# A minibinder for a helical face of glutamyl-tRNA amidotransferase

The binder covers a largely helical surface of bacterial glutamyl-tRNA amidotransferase, where a few hydrophobic side chains lie among many acidic and basic ones. All structures and binding outcomes here are computational predictions, and none has been measured experimentally.

Target sequence: MNLLEKIDSDLKAAIKSGDRIRVDTLKMLKSDVSYEKGKTGKELTDDQLLELVMRSAKRRRESIKEFQKGNRQDLVEREMKELAVVEEYLPKQMSEDEIDAFISDKLSAMGAVTQKDLGRIMGEIMKELKGKADGSAVKTILSKKFENK

Starting binder, 74 residues: EIEEVVRALRRDPIISRLPSEEELREAVRSLREVLRAEGEEAEEKWLQLRGKYPFAYYLLEKYVQFMARRAARQ

A model of the two together, with the target as the first chain:
Amino acid sequence: MNLLEKIDSDLKAAIKSGDRIRVDTLKMLKSDVSYEKGKTGKELTDDQLLELVMRSAKRRRESIKEFQKGNRQDLVEREMKELAVVEEYLPKQMSEDEIDAFISDKLSAMGAVTQKDLGRIMGEIMKELKGKADGSAVKTILSKKFENK
Amino acid sequence: EIEEVVRALRRDPIISRLPSEEELREAVRSLREVLRAEGEEAEEKWLQLRGKYPFAYYLLEKYVQFMARRAARQ
Repeated sequence: MNLLEKIDSDLKAAIKSGDRIRVDTLKMLKSDVSYEKGKTGKELTDDQLLELVMRSAKRRRESIKEFQKGNRQDLVEREMKELAVVEEYLPKQMSEDEIDAFISDKLSAMGAVTQKDLGRIMGEIMKELKGKADGSAVKTILSKKFENK
Repeated sequence: EIEEVVRALRRDPIISRLPSEEELREAVRSLREVLRAEGEEAEEKWLQLRGKYPFAYYLLEKYVQFMARRAARQ
């Protein structure tokens, strides 16, 4: 069962069971898919769909931080419940420490590298970690390792 | 104030292609209502905003960034 079929099936089950948070969250994911599809007129690939779900999770993590700063615990709690639903559709996420270790191992295997190599290396790491790590975190960690060179 | 936020958002590559200026102003107004409300009312308004506008999270991000920069200048 592909990711979109799983989301569709889970939405139907959530409606039947009356799980309001899950229904609202999955409806928003489907709306996001329709919006992206509307831009090109083409079905999303599995990679594009995974990236969309990753982006959905990331934005909720960022809004949680903003709502926490604003002392908006009501909105924090809502976003956290929705985030948990979204994360069911992602592989297990790597911690910053796991990302750092992966990047360090990758770089150690490459020998001498310079800033000219950053873009190529970024692309390779992004491909290997697709769906498992936040792209911004990968960029930050990788760039920081090059600053020290 | 709202016009400054709208102008900044119009430069965003994702948002600049989609909402009319009128839609963007309405979305900003709606976001301010979410932030002024509390509890279930705020949650409902936040859900409605996100359901109506695909760019709602981008809007939140850019709004907060703008307000932070504005506060730092004052």

Helices 4 and 5 of the binder supply most of the side-chain contacts, while its backbone around helix 3 hydrogen-bonds to target Arg72 and Asp74. Each step swaps binder residues in the baseline, the best design so far.

## Step 1: Arg50Tyr and Leu60Ile

This variant's engagement with the target likely fades sharply. In the baseline, Arg50 on helix 4 rests against target Met28 and forms salt bridges with Glu79 and Glu82, while Leu60 on helix 5 meets target Ser63 and Phe67. The variant has no reliable bound arrangement. Losing the positive charge is a plausible cause, but the swaps are not separated here.

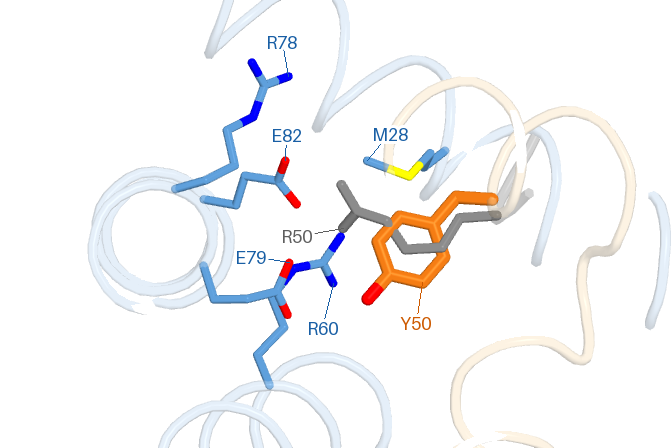
Arg50Tyr laid onto the baseline pose, with the old side chain gray, the new one orange, and target Met28, Arg60, Arg78, Glu79 and Glu82 blue. Throughout, dashed lines are the polar contacts of just the one model drawn; the text goes by what most predictions agree on, which may be fewer bonds.

## Step 2: Tyr57Lys

If Tyr57Lys goes ahead, the baseline is predicted to remain much the better binder. Tyr57, on helix 5, lies against target Arg59, Arg60, Ser63 and Glu79, hydrogen-bonding to Arg60 and Glu79. Lysine retains only the packing against the arginines and brings a like charge near target Arg60, probably a poor exchange.

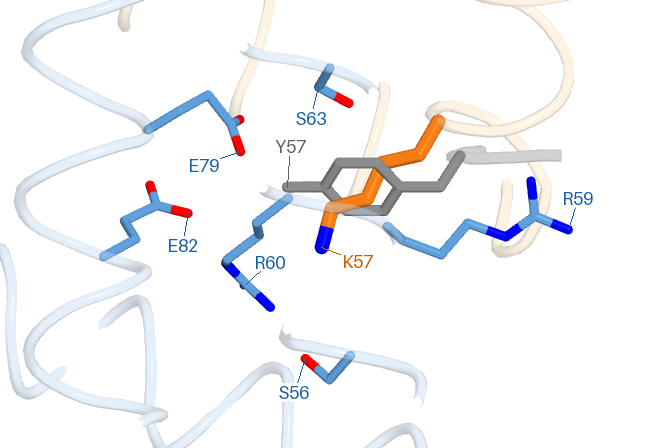
Tyr57Lys near target Arg59, Arg60, Ser63 and Glu79.

## Step 3: Glu43Lys

Bearing Glu43Lys, the binder is expected to bind less strongly. Glu43, on helix 4, leans on target Arg78. Lysine keeps that contact, reaches target Asp74 and forms a salt bridge with Glu77. A positive charge beside Arg78 may cost more than the new bridge returns.

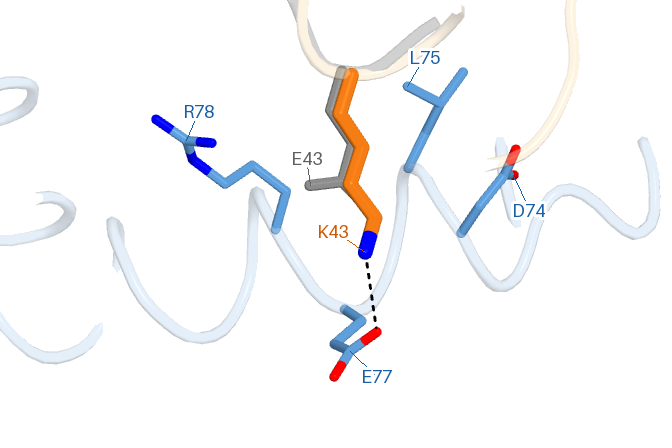
Glu43Lys near target Asp74, Glu77 and Arg78.

## Step 4: Leu18Phe and Glu43Thr

Given these swaps, the model expects diminished binding. Leu18, on helix 2, only grazes target Tyr35, and phenylalanine finds no lasting contact. Threonine still meets target Arg78 but lacks a complementary charge. Contacts also shift elsewhere, with binder Trp46 no longer lying against target Glu79. Neither swap can be blamed individually.

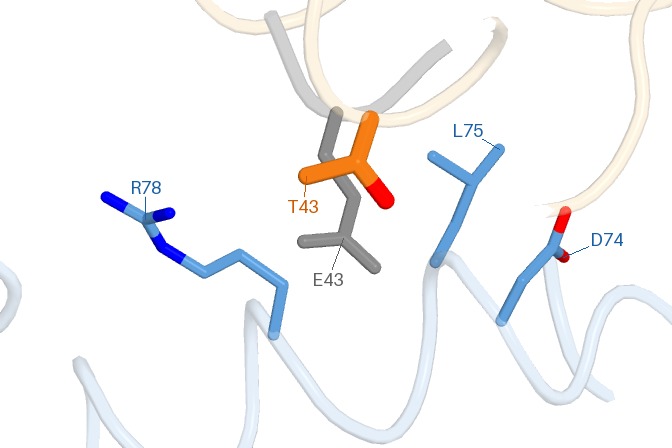
Glu43Thr near target Asp74, Leu75 and Arg78.

## Step 5: Tyr57His

The Tyr57His variant's engagement likely falls steeply. Histidine preserves the packing against target Arg59 and Arg60 and the hydrogen bond to Glu79. It loses the bond to Arg60 and the packing against Ser63 and Glu79, which suggests that a smaller ring cannot fill the site.

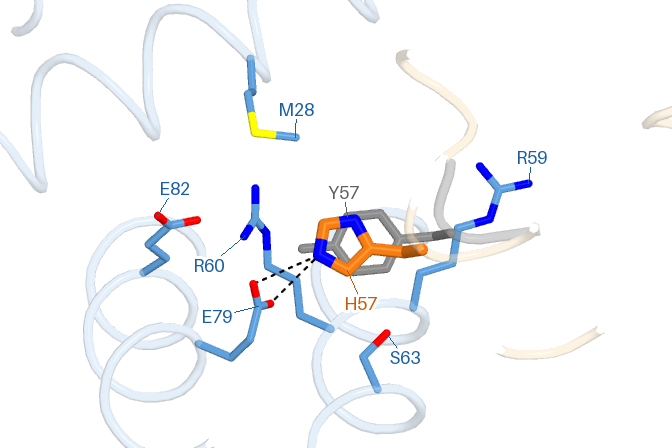
Tyr57His near target Arg59, Arg60, Ser63 and Glu79.

## Step 6: Tyr57Asp

With Tyr57Asp, the baseline is predicted to stay far ahead. Aspartate forms a salt bridge with target Arg59 and a hydrogen bond to Ser63, but abandons Arg60 and Glu79. Taken with lysine and histidine, this implies that tyrosine's size and reach matter more than either charge.

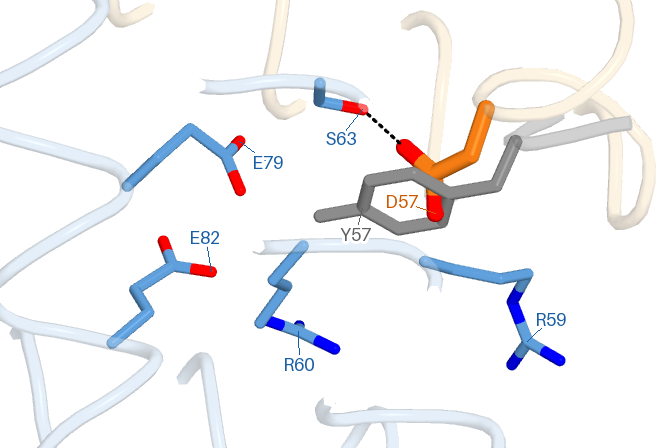
Tyr57Asp near target Arg59, Arg60, Ser63 and Glu79.

## Step 7: Glu61Arg and Val64Ala

Bearing both swaps, the binder is predicted to bind more strongly, and it becomes the baseline. On helix 5, Glu61 has no stable contact, whereas arginine brushes target Glu62. Alanine reduces Val64's packing against target Glu66 to a light touch. Elsewhere, binder Val34 meets target Leu75, and binder Tyr57 loses its bond to target Arg60. Reversing a charge near these target glutamates may help, but the contacts explain little and the credit belongs to the pair.

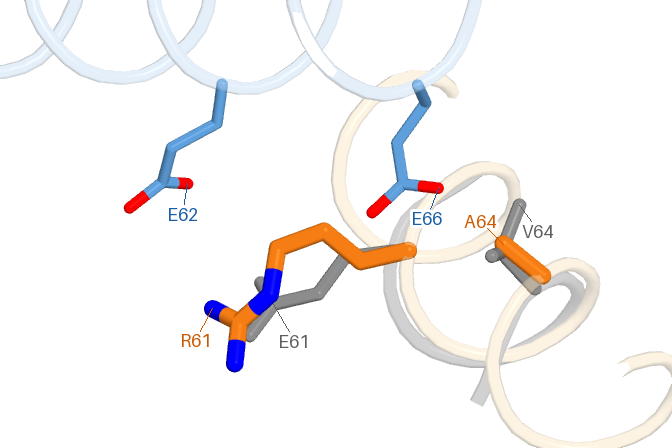
Glu61Arg and Val64Ala near target Glu62 and Glu66.

## Step 8: Pro54Tyr

Given Pro54Tyr, the model expects essentially unaltered binding, so the baseline stays. Pro54, in the loop between helices 4 and 5, rests against target Tyr35. Tyrosine does the same, its larger ring finding no new partner.

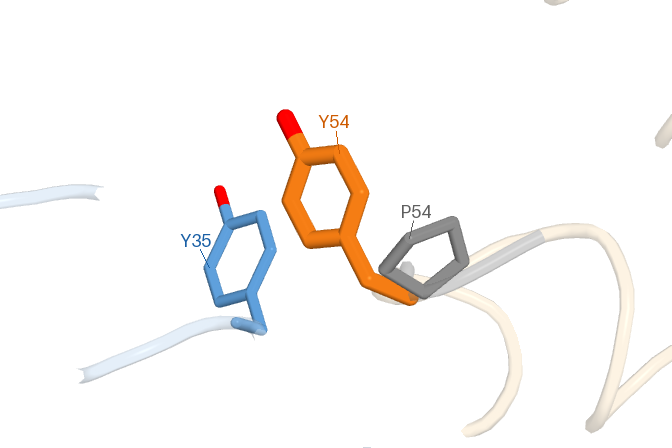
Pro54Tyr beside target Tyr35.

## Step 9: Ala42Met and Arg50Met

This variant's engagement likely drops drastically. Ala42, on helix 4, sits just within reach of target Arg72, Asp74 and Leu75, and methionine may crowd them. At position 50, methionine cannot reproduce the salt bridges to target Glu79 and Glu82. No dependable complex emerges, and either swap could be responsible.

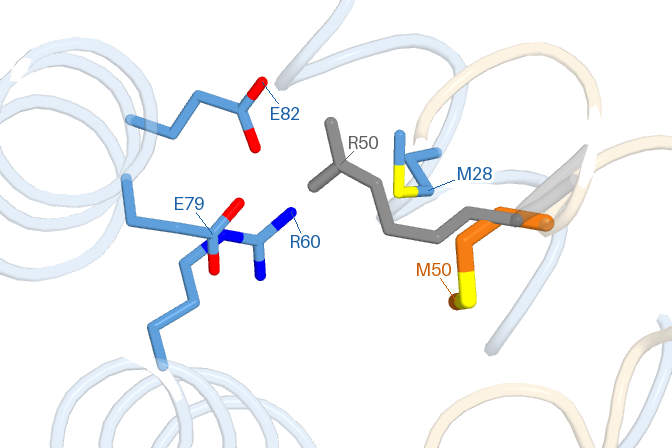
Arg50Met laid onto the baseline pose near target Met28, Arg60, Glu79 and Glu82.

## Step 10: Leu35Tyr and Ala42Ile

If these swaps go ahead, the baseline is expected to be the better binder by a wide margin. Binder Leu35, on helix 3, hydrogen-bonds to target Arg72 through its backbone, and Ala42 lies by the same target loop. The model cannot place the variant with confidence, perhaps because both swaps add bulk there.

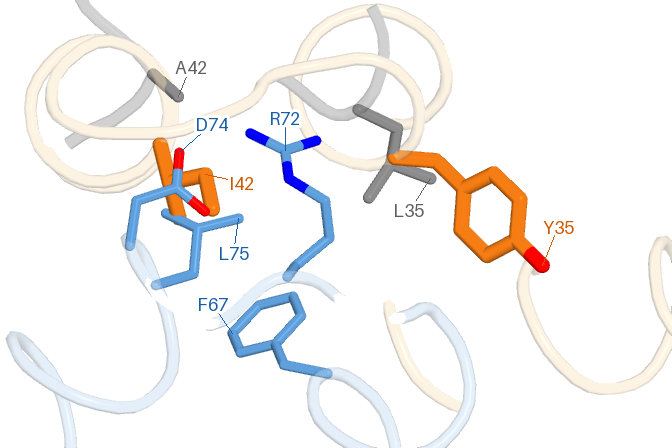
Leu35Tyr and Ala42Ile laid onto the baseline pose near target Phe67, Arg72, Asp74 and Leu75.

## Step 11: Glu43Tyr

Bearing Glu43Tyr, the binder is predicted to bind with much the same strength, and the swap is not kept. Tyrosine stays against target Arg78 and extends to hydrogen-bond with Glu82, while binder Glu40 gains a salt bridge to that arginine. Binder Val34 and Trp46 lose packing against target Leu75 and Glu79, respectively, so gains and losses may cancel.

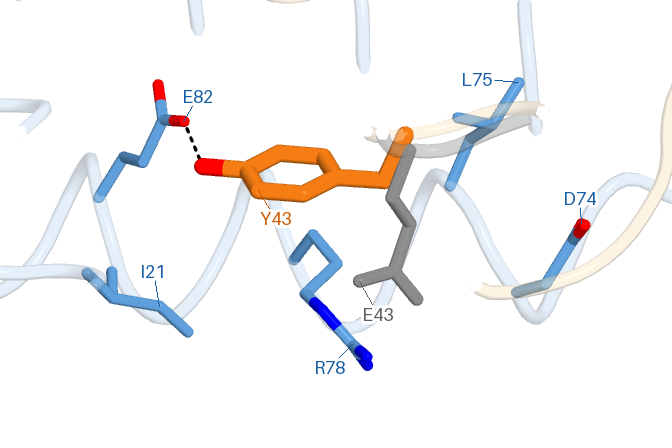
Glu43Tyr near target Arg78 and Glu82.

## Step 12: Leu35Ala and Leu60Tyr

Given this pair, the model expects reduced binding. Alanine retains the backbone bond to target Arg72. Tyrosine at position 60 lies against target Glu66 and Phe67 but leaves Ser63, and the Val34 and Trp46 contacts lost in step 11 disappear again. The ring may fit less well than leucine, although the alanine could also contribute.

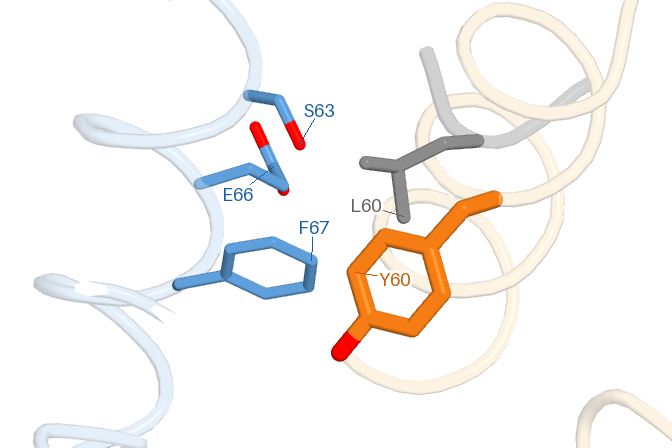
Leu60Tyr near target Ser63, Glu66 and Phe67.

## Step 13: Pro54Arg

The Pro54Arg variant's engagement likely intensifies, making it the new baseline. Arginine keeps proline's contact with target Tyr35, adds a salt bridge to Asp32, and hydrogen-bonds to the side chain and backbone of Ser31. Since tyrosine brings no gain here, the benefit probably comes from these polar bonds rather than from size.

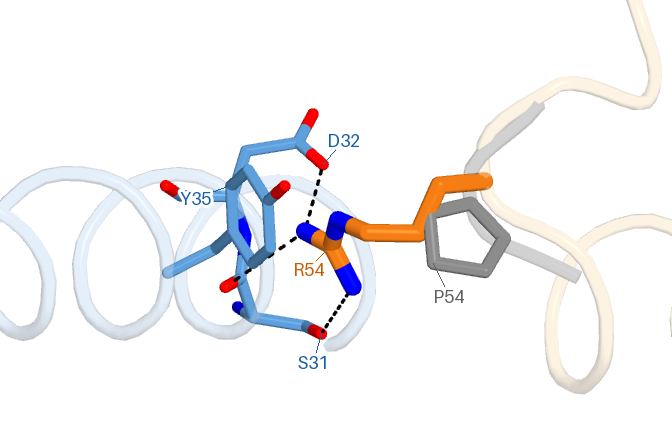
Pro54Arg near target Ser31, Asp32 and Tyr35.

## Step 14: Pro19Ala

With Pro19Ala, the baseline is predicted to be roughly matched, and it stays in place. Neither residue at this loop position makes persistent contact with the target, and small rearrangements elsewhere appear to balance.

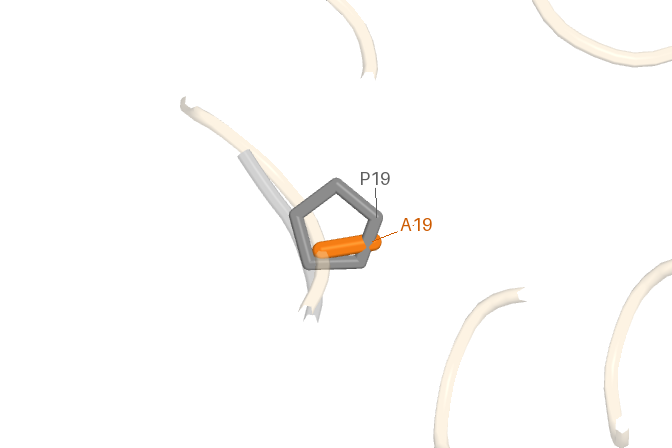
Pro19Ala, with no target residue close enough to be drawn.

## Step 15: Leu60Ile

Bearing Leu60Ile alone, the binder is expected to bind more weakly. Leu60 now spans target Ser63, Glu66 and Phe67, whereas isoleucine misses Ser63, as tyrosine does. Binder Leu47 also leaves target Met28, and binder Arg54 loses its bond to the backbone of target Ser31. The two isomers are similarly hydrophobic, so shape probably makes the difference.

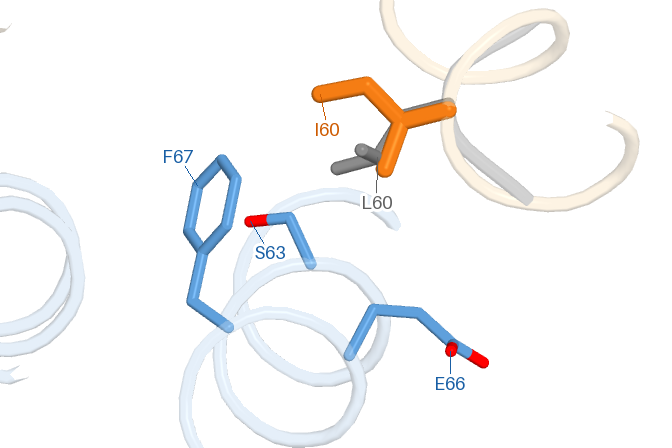
Leu60Ile near target Ser63, Glu66 and Phe67.

## Step 16: Ala42Lys

Given Ala42Lys, the model expects greatly diminished binding. Lysine might seem suited to nearby target Asp74, yet alanine's light contacts give way to no credible complex. This lone swap suggests that position 42 has little room, consistent with the paired methionine and isoleucine variants.

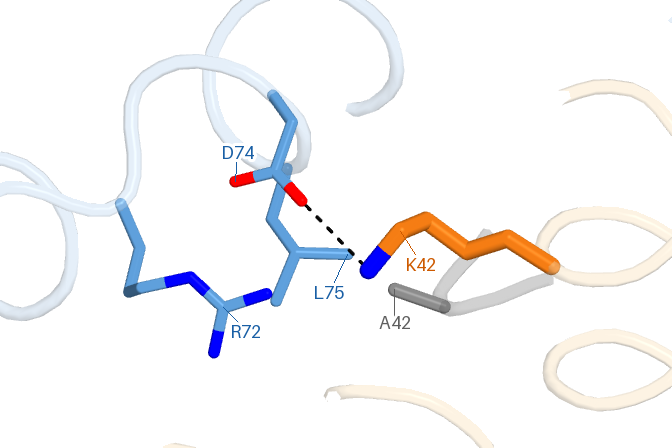
Ala42Lys near target Arg72, Asp74 and Leu75.

## What the target wants from a binder

The best design carries Pro54Arg, Glu61Arg and Val64Ala. Its interface is confidently modelled, and it is predicted to bind far better than the starting design.

Final binder: EIEEVVRALRRDPIISRLPSEEELREAVRSLREVLRAEGEEAEEKWLQLRGKYRFAYYLLRKYAQFMARRAARQ

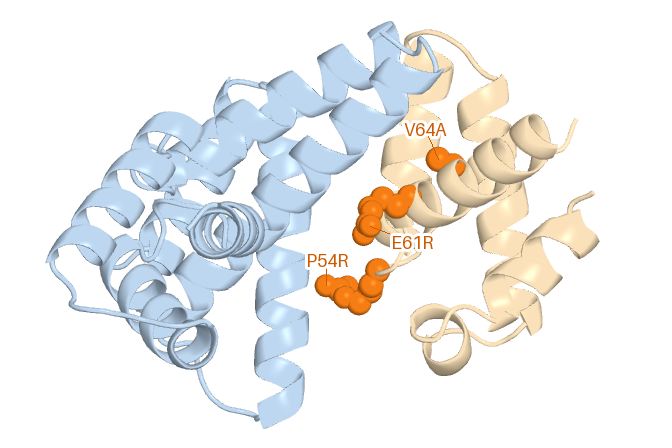
The final complex, with the target pale blue, the binder pale orange and the side chains that differ from the start as orange spheres.

The predictions favor tyrosine at binder position 57, spanning target Arg59, Arg60, Ser63 and Glu79, and leucine at 60, against target Ser63, Glu66 and Phe67. They favor arginine at 54, where it reaches target Ser31 and Asp32, and Arg61 together with Ala64. Arg50, bridging to target Glu79 and Glu82, appears worth keeping, though it is never swapped alone.

Other binder contacts persist from start to finish. Trp46 covers target Phe67, Leu75 and Glu79, and Leu47 meets target Asp24 and Met28, but neither is varied. The backbone at binder positions 35, 37 and 39 holds target Arg72 and Asp74. Position 43 accepts glutamate or tyrosine beside target Arg78.

The predictions argue against enlarging Ala42, placing lysine at 43, putting isoleucine at 60, or replacing Tyr57 with a smaller or charged residue. On this surface, a new salt bridge appears to help when it adds to existing packing and avoids a nearby like charge.